# Designing a nanobody against a CxxH/CxxC protein

The target was a CxxH/CxxC protein from unclassified Planctomycetota, possibly a single domain of it.

Target sequence: MSKHLYAIVDGEVHPFNCYKKYTEIDALVAYANTEEHAMELATMYEHGEIEPAAFRCNKCGGTHQVLQES

Starting nanobody, numbered sequentially along the chain: QVQLVESGGGSVQAGGSLRLSCAASGSTDSIKIMGWFRQAPGKEREGVAALFASSGKAYYADSVKGRFTVSLDNAKNTVYLQMNSLKPEDTALYYCAAINRYSYRIGSPGGYDYWGQGTQVTVSA

Predicted structure:
Amino acid sequence: MSKHLYAIVDGEVHPFNCYKKYTEIDALVAYANTEEHAMELATMYEHGEIEPAAFRCNKCGGTHQVLQES
Amino acid sequence: QVQLVESGGGSVQAGGSLRLSCAASGSTDSIKIMGWFRQAPGKEREGVAALFASSGKAYYADSVKGRFTVSLDNAKNTVYLQMNSLKPEDTALYYCAAINRYSYRIGSPGGYDYWGQGTQVTVSA
């Protein structure tokens, strides 16, 4: 299954766009198969089950904190 | 639109068990998360348990961990709350709730789109 990036903002998940209004260069991001999978990753993070890894984006030059399964 | 109907509430003595059911109908394929909340007299509605419909992964309030189990029967579109080792402080009106959008605010009432009417659980000392 292909994976996609999702922005995690205000308790919701949205398509990720590092050039747009998800304004923090260090925005929390999920690398997931679906929106539902991204919601689960975000929930796991909030309950301390996983931690993000820092990822430097070659498109915006910023660093994103990325959640994914091992 | 989704309709949620709880059942299974009642009175039990401390140490007893009850199983609540929540039958979902309508546009149930869009449900992302099912949750159980409770409200005791004079208190705010609080999250008890939540379950991701796609994976079955469940989360619990600290006060019920190890005693309560949430589960889903996909064939019947029904979520259950098994409540064991019940205590008087578990006495409350229990609500089933559902999220059908991309919100993960599983512990907050404000994150849920649909609600049942509630079923009463009373635990006597």
């Amino acid at each position: 299954m292909s994976k996609h990036l999702y922005a995690i903002v205000d308790g919701e998940v949205h398509p990720f766009n590092c050039y747009k209004k998800y304004t923090e260069i260090d925005a929390l991001v999920a690398y997931a198969n679906t929106e539902e999978h991204a919601m689960e990753l975000a929930t796991m993070y909030e309950h301390g089950e996983i931690e993000p890894a820092a990822f430097r984006c070659n498109k915006c030059g910023g660093t994103h904190q990325v959640l994914q399964e091992s | 639109q989704v309709q949620l109907v709880e059942s299974g509430g009642g009175s039990v003595q401390a140490g007893g068990s009850l199983r609540l059911s929540c039958a979902a109908s309508g546009s149930t394929d869009s449900i992302k998360i099912m949750g159980w909340f409770r409200q005791a007299p004079g208190k705010e509605r609080e999250g008890v348990a939540a379950l991701f419909a796609s994976s079955g992964k469940a989360y619990y309030a600290d006060s019920v961990k190890g005693r309560f189990t949430v589960s889903l029967d996909n064939a019947k579109n029904t979520v259950y709350l098994q409540m064991n080792s019940l205590k008087p402080e578990d006495t409350a009106l229990y609500y089933c709730a559902a999220i059908n959008r991309y919100s993960y605010r599983i512990g907050s009432p404000g994150g849920y789109d649909y609600w049942g009417q509630g079923t009463q659980v009373t635990v006597s000392a």

Nothing was measured in the laboratory: all structures and outcomes here are computed predictions.

## The aromatic residues and their neighbors

Once Y59F, Y102F and Y104T were adopted together, the nanobody was predicted to bind about as before. In CDR2, Phe59 gave up the tyrosine's hydrogen bond to target Glu49 but kept its packing and added Met44. In CDR3, Phe102 lost a backbone hydrogen bond to target Val13 and rested on Glu36 and Met39. Tyr104 had spanned the target's strand and helix, from Ile8 to Glu46; the smaller Thr104 packed only on Met39 and Ala42, and hydrogen-bonded to Glu46. Gains may have offset losses, and the starting design remained the parent.

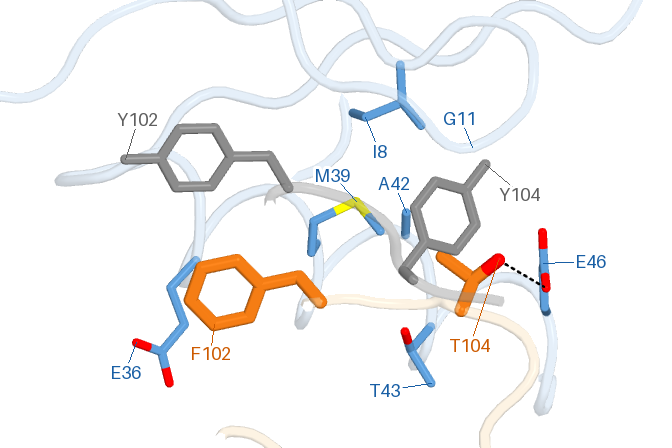
Y104T and Y102F near target Ile8, Gly11, Glu36, Met39, Ala42 and Glu46, with old side chains gray, new ones orange and target residues blue. Dashes in these pictures mark polar contacts in a single prediction; the text counts only contacts that most of the models share.

With Y104P alone, expected affinity decreased. The model could not place this variant reliably, so only the parent's contacts offered an explanation. Besides packing widely, Tyr104 had formed a backbone hydrogen bond with target Gly11. Proline has no amide hydrogen and restricts the backbone, so it may have disturbed that pairing while also removing the aromatic ring.

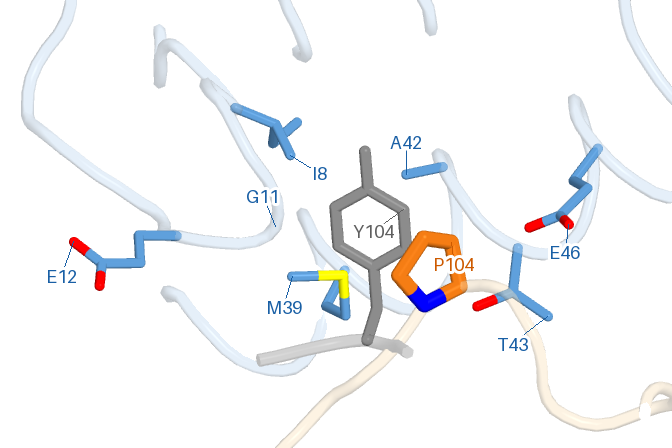
Y104P with target Ile8, Gly11, Glu12, Met39, Ala42, Thr43 and Glu46.

When I33F was introduced into CDR1, predicted binding declined. The parent's Ile33 had packed on target Met39, and no dependable arrangement emerged with phenylalanine. Both side chains are hydrophobic, which suggested that the ring's size or shape was the difficulty.

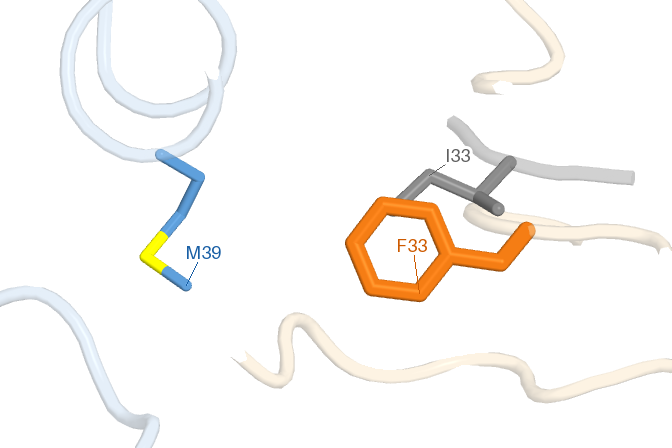
I33F beside target Met39.

When S54Y and Y104R were applied, modelled binding weakened. Ser54 in CDR2 had only grazed target Glu36, whereas Tyr104 had lain against nonpolar residues including Ile8, Met39 and Ala42. Added bulk at the first site or a charge at the second could have been responsible, but the variant's position on the target was too uncertain to say.

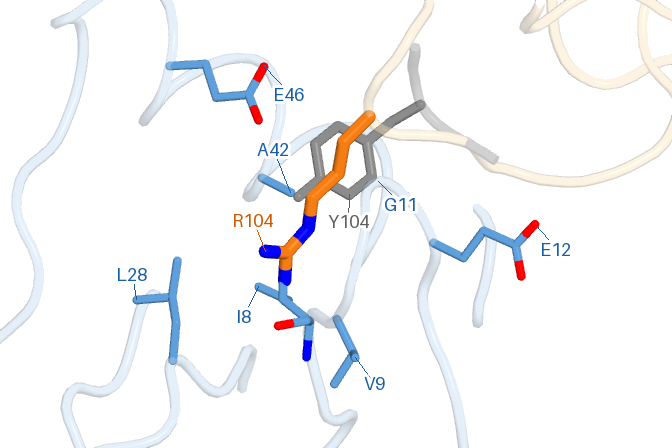
Y104R, overlaid on the parent's pose, near target Ile8, Gly11, Glu12, Leu28, Ala42 and Glu46.

Carrying Y59K, Y104Q and R105Y, the nanobody was predicted to bind more loosely, and it had no well-defined docking position. Two rings gave way to flexible polar chains, including Tyr59, which had covered target Thr43, His47 and Glu49. A new ring replaced Arg105 beside target Gly11. Lost packing was a plausible cause, though no swap could be singled out. The starting design was still the parent.

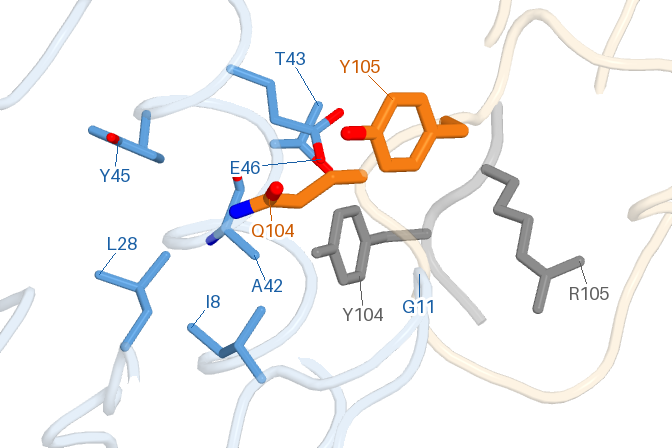
Y104Q and R105Y, overlaid on the parent's pose, near target Ile8, Gly11, Ala42, Thr43, Tyr45 and Glu46.

## CDR2 and the edge of the target strand

With A53T, K57L and Y102P, expected affinity increased. Pro102 preserved the tyrosine's backbone hydrogen bond with target Val13 and its packing on Val13, Glu35 and Met39. Proline can still accept a hydrogen bond through its carbonyl, and its rigidity may have steadied the loop. In CDR2, Leu57 traded the lysine's salt bridge with target Glu49 for packing on Glu40, while position 53 made no lasting contact before or after. The binder's Lys32 also gained a salt bridge to target Glu35. The credit could not be divided, and all three swaps passed into the new parent.

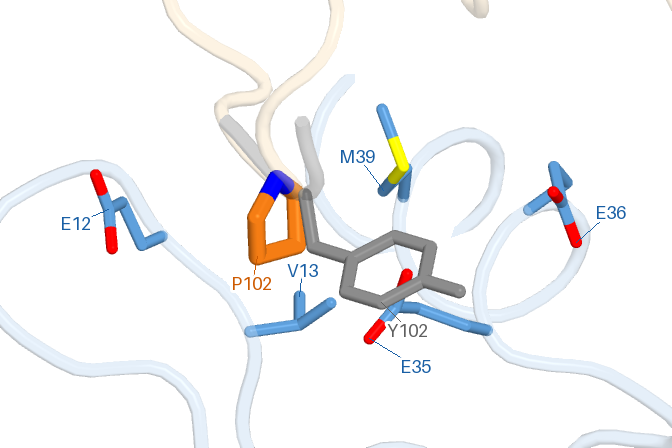
Y102P with target Glu12, Val13, Glu35, Glu36 and Met39.

When I33R, P102N and R105Q were introduced, predicted binding declined sharply, leaving no trustworthy model of the complex. The binder's Ile33 and Pro102 had both packed on target Met39, and polar replacements probably suited its greasy side chain less well. Gln105 also removed a positive charge from a loop facing an acidic surface.

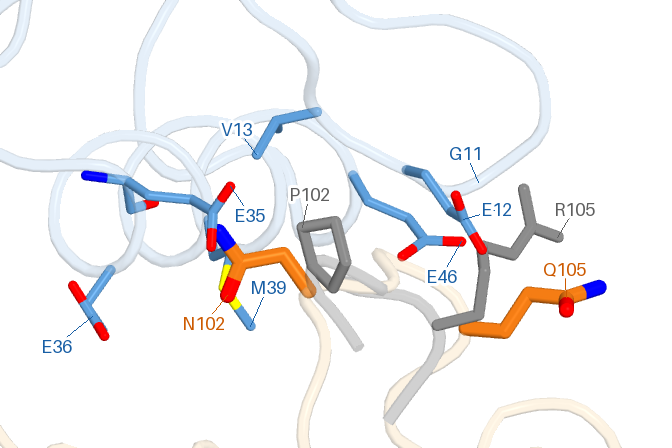
P102N and R105Q, overlaid on the parent's pose, near target Gly11, Val13, Glu35, Met39 and Glu46.

When F52M, L57I and Y59F were applied to CDR2, modelled binding weakened greatly and the docking became uncertain. Phe52 had lain across target Met39, Glu40 and Thr43, a stretch of helix that a flexible methionine might cover less well than a flat ring. Ile57 changed the branching next to target Glu40, and Phe59 lacked the hydroxyl that had bonded to Glu49. Since Y59F had appeared earlier in a neutral variant, suspicion leaned toward the other two.

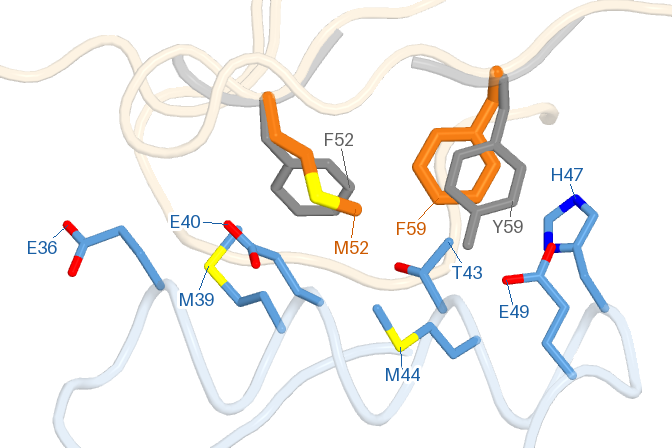
Y59F and F52M, overlaid on the parent's pose, near target Met39, Glu40, Thr43, His47 and Glu49.

Once S54D, Y59F and Y104H were adopted, the nanobody was predicted to bind far more loosely. In this parent, Ser54 packed on target Glu36, so aspartate risked repulsion between like charges. His104 offered a smaller, more polar ring to the patch around target Ile8 and Ala42, and Phe59 again lacked its hydroxyl. Without a reliable structure, these remained conjectures.

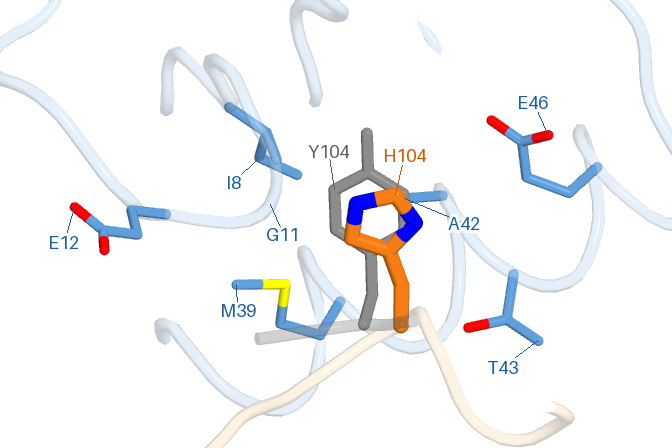
Y104H with target Ile8, Gly11, Glu12, Met39, Ala42, Thr43 and Glu46.

With F52N and L57I, expected affinity fell steeply, and the model found no convincing fit. A short polar asparagine was unlikely to replace the packing of Phe52 on target Met39, Glu40 and Thr43, although Ile57 could have contributed. The parent remained the design carrying A53T, K57L and Y102P.

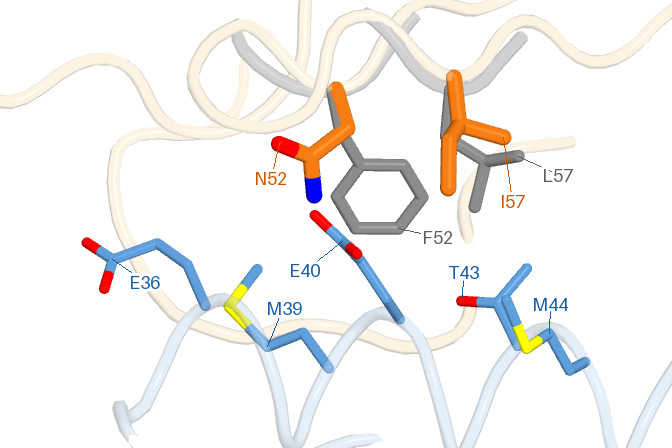
F52N and L57I, overlaid on the parent's pose, near target Glu36, Met39, Glu40, Thr43 and Met44.

## Around target Met39 and Glu12

When I33V was introduced, predicted binding improved. Isoleucine had packed on target Met39, whereas valine, one carbon smaller, only brushed it. Contacts therefore did not explain the gain. Valine may have let the neighboring loops settle better while retaining a branched hydrophobic side chain. This variant became the parent.

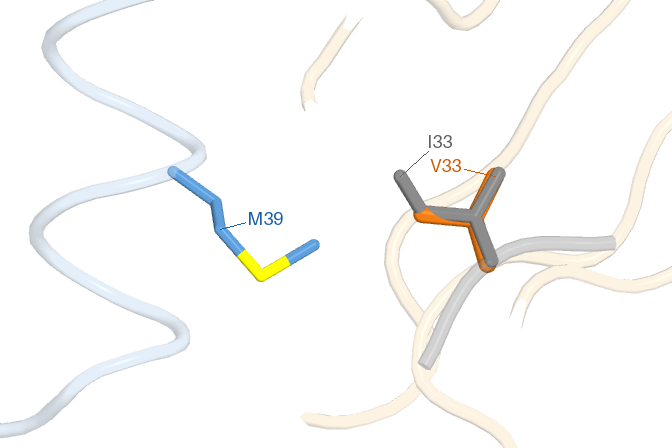
I33V next to target Met39.

When S103R and G111S were applied to CDR3, modelled binding strengthened. Ser103 had hydrogen-bonded to the backbone of target Gly11; the longer Arg103 packed on Glu12 and formed a salt bridge with it. Nearby, the binder's Pro102 gained packing on Met39 and Arg105 on Glu46, while Tyr104 lost touch with Val13. Position 111 had no persistent contact as either residue. The new charge pair was the likelier explanation, but it was not tested alone, and both swaps were carried forward.

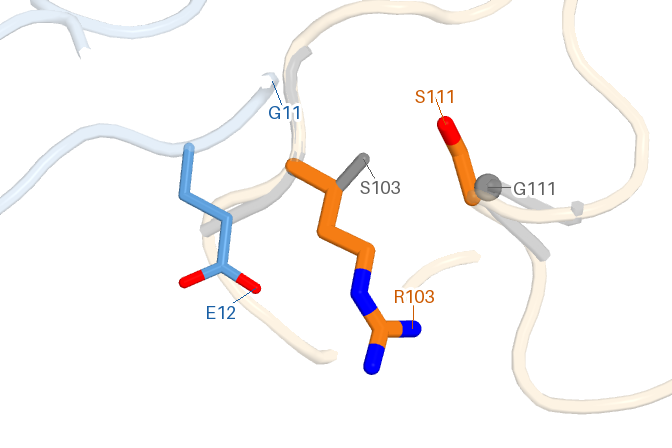
S103R and G111S, with target Gly11 and Glu12.

Once V33A was adopted, the nanobody was predicted to bind much more loosely. Ala33 lost valine's light contact with target Met39. The binder's Phe52 and Tyr59 also came off target Thr43, and new contacts elsewhere, including a Lys32 salt bridge to target Glu36, did not compensate. Position 33 thus seemed to support the surrounding interface, with a side chain that could be too small as well as too large.

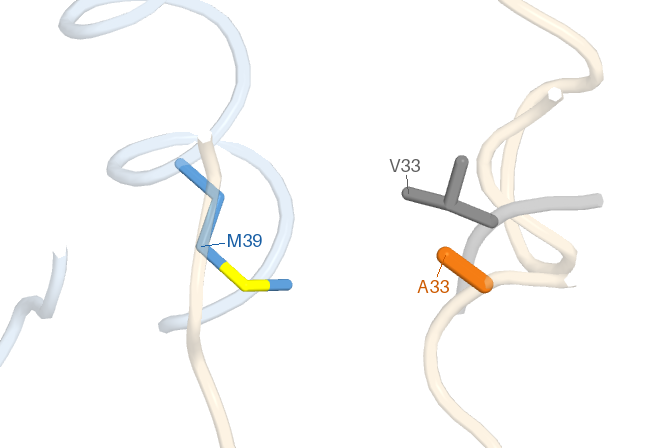
V33A beside target Met39.

## The face of the target helix

With F52L, Y59L and Y104L, expected affinity dropped markedly, and no credible pose was found. The three rings had together covered the target helix from Met39 to His47, with Tyr104 also reaching the strand. Leucine kept their hydrophobic character but not their flat shape, nor the hydrogen bond from Tyr59 to target Glu49. Hydrophobicity alone apparently did not suffice across this set of positions.

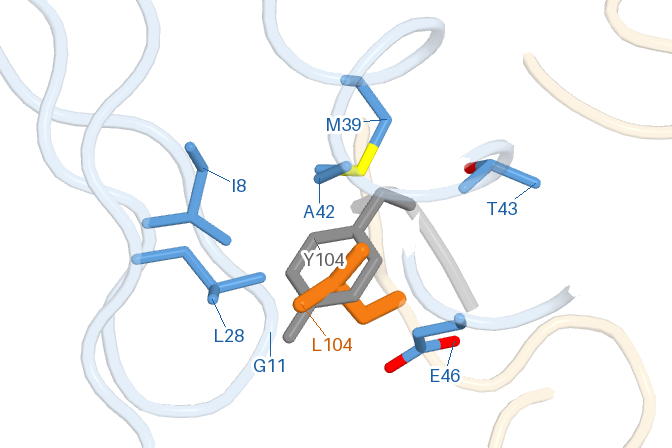
Y104L with target Ile8, Gly11, Leu28, Met39, Ala42, Thr43 and Glu46.

When Y59S, P102D and Y104F were introduced, predicted binding declined severely, and the complex could not be modelled with confidence. Ser59 was probably too short to cover target Thr43, His47 and Glu49 as tyrosine had. Asp102 put a negative charge where proline had packed on target Glu35 and Met39. Phe104 removed only a hydroxyl, but its own effect was hidden by the other swaps.

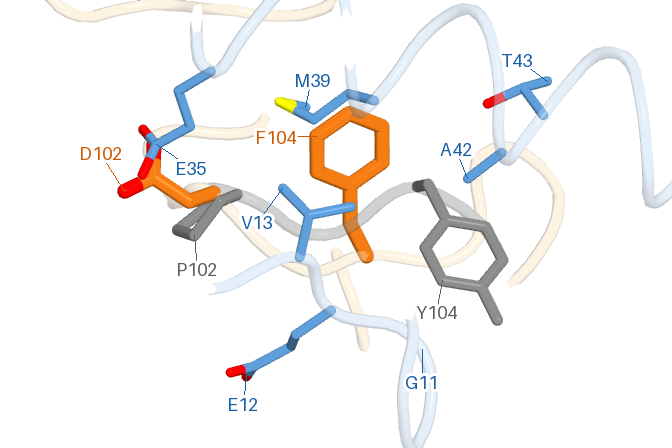
Y104F and P102D, overlaid on the parent's pose, near target Gly11, Val13, Glu35, Met39 and Ala42.

When K32F and L57T were applied, modelled binding weakened. In CDR1, Phe32 packed on target Glu35 and Met39 but could not reproduce the lysine's salt bridge with Glu35. Thr57 replaced packing on target Glu40 with a hydrogen bond. The binder's Phe52 shifted from Thr43 toward Glu36, and Tyr59 lost Glu49 altogether. The new contacts seemed not to repay the lost charge pair and the loosened end of the interface.

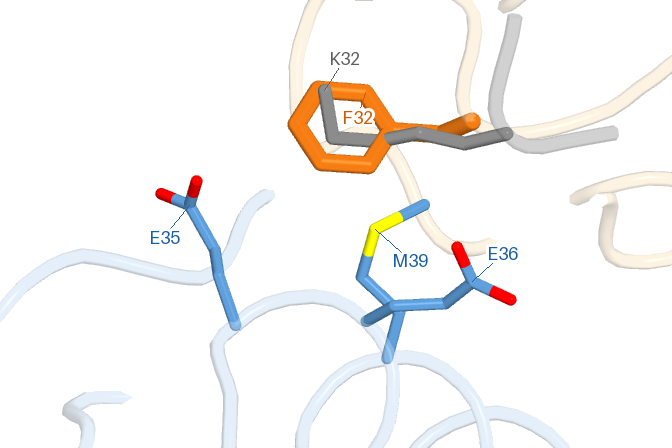
K32F with target Glu35, Glu36 and Met39.

Carrying F52D and L57I, the nanobody was predicted to bind far more loosely, with no settled position on the target. Asp52 removed the ring from target Met39 and Thr43 and brought a negative charge toward Glu40. Every replacement of Phe52 so far had fared badly, but each had company, and L57I had never been separated from a swap at 52.

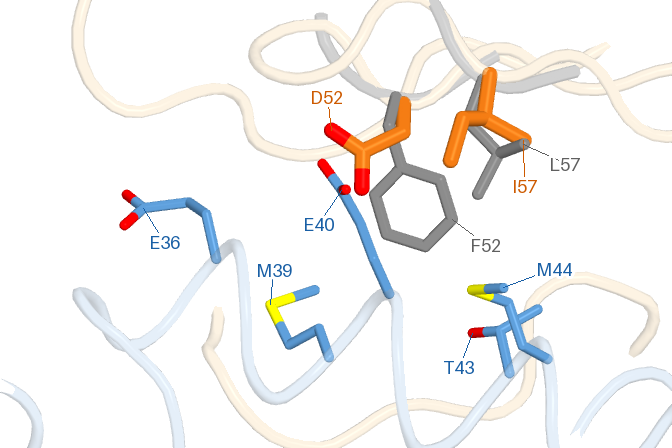
F52D and L57I, overlaid on the parent's pose, near target Glu36, Met39, Glu40, Thr43 and Met44.

With V33F alone, expected affinity decreased greatly. Valine had just reached target Met39, and the phenylalanine variant could not be docked with any certainty. Like I33F in the starting design, the result suggested too little room for a ring at this position.

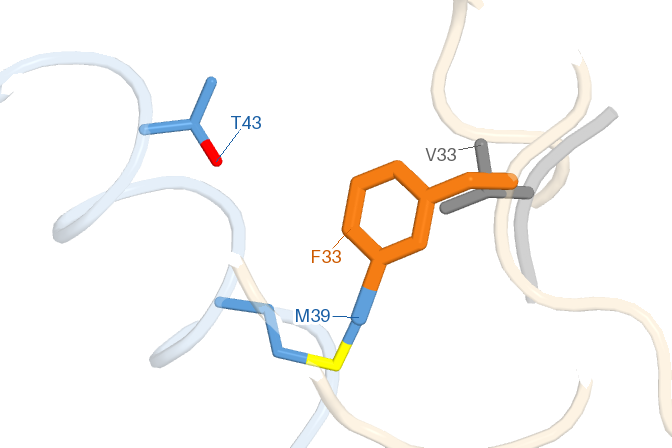
V33F near target Met39 and Thr43.

When S55R, L57S and P102L were introduced, predicted binding declined sharply. Ser55 in CDR2 had hydrogen-bonded to target Glu40; Arg55 formed salt bridges with Glu40 and Glu69 and packed on His37. Ser57 exchanged packing on Glu40 for a hydrogen bond, and Leu102 kept the backbone bond to target Val13. However, the binder's Lys32 lost its salt bridge to Glu35, and Tyr59 again lost Glu49. Attractive new contacts had apparently come at the expense of established ones, and the parent was retained.

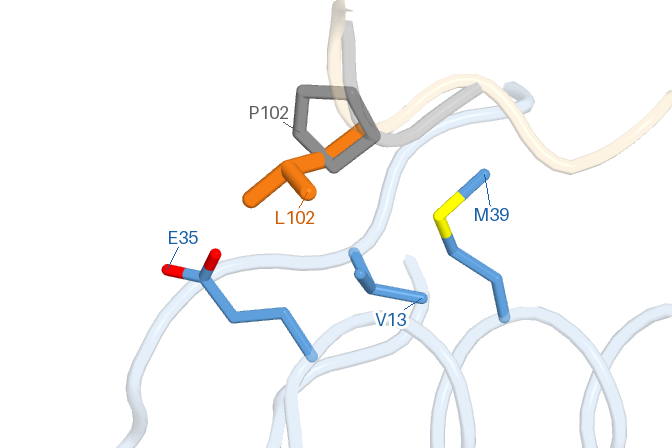
P102L with target Val13, Glu35 and Met39.

## What this target wants

The best design combined I33V, A53T, K57L, Y102P, S103R and G111S. It was predicted to bind far better than the starting nanobody, through a confidently modelled interface.

Best design: QVQLVESGGGSVQAGGSLRLSCAASGSTDSIKVMGWFRQAPGKEREGVAALFTSSGLAYYADSVKGRFTVSLDNAKNTVYLQMNSLKPEDTALYYCAAINRPRYRIGSPGSYDYWGQGTQVTVSA

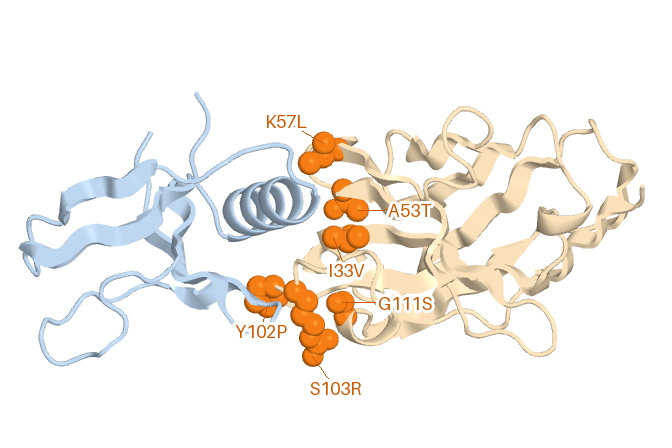
The whole final complex, with the target pale blue, the binder pale orange and side chains that differ from the start as orange spheres.

The predictions favored a binder that covered the target helix with rings and paired its CDR3 backbone with the neighboring strand. Phe52 lay over target Met39, Glu40 and Thr43, Tyr59 reached His47 and Glu49, and Tyr104 bridged Ile8 and Ala42. Backbone hydrogen bonds joined Pro102 to target Val13 and Tyr104 to target Gly11. The tyrosines were preferred but not indispensable, since one variant with Phe59 and Thr104 held level.

Around this core, the favored designs matched the target's acids: binder Lys32 with Glu35, Arg103 with Glu12 and Arg105 with Glu46. Target Glu40 took hydrogen bonds from the small Ser54 and Ser55 and packing from Leu57. Position 33 did best with a modest branched side chain, valine ahead of isoleucine.

Single swaps argued against alanine or phenylalanine at 33 and proline at 104. Combined swaps argued, less directly, against replacing Phe52, placing aspartate at 52, 54 or 102, or using a small polar residue at 57. Extra salt bridges were no guarantee, and the predictions favored changes that left the binder's hold on target Glu35, Thr43 and Glu49 intact.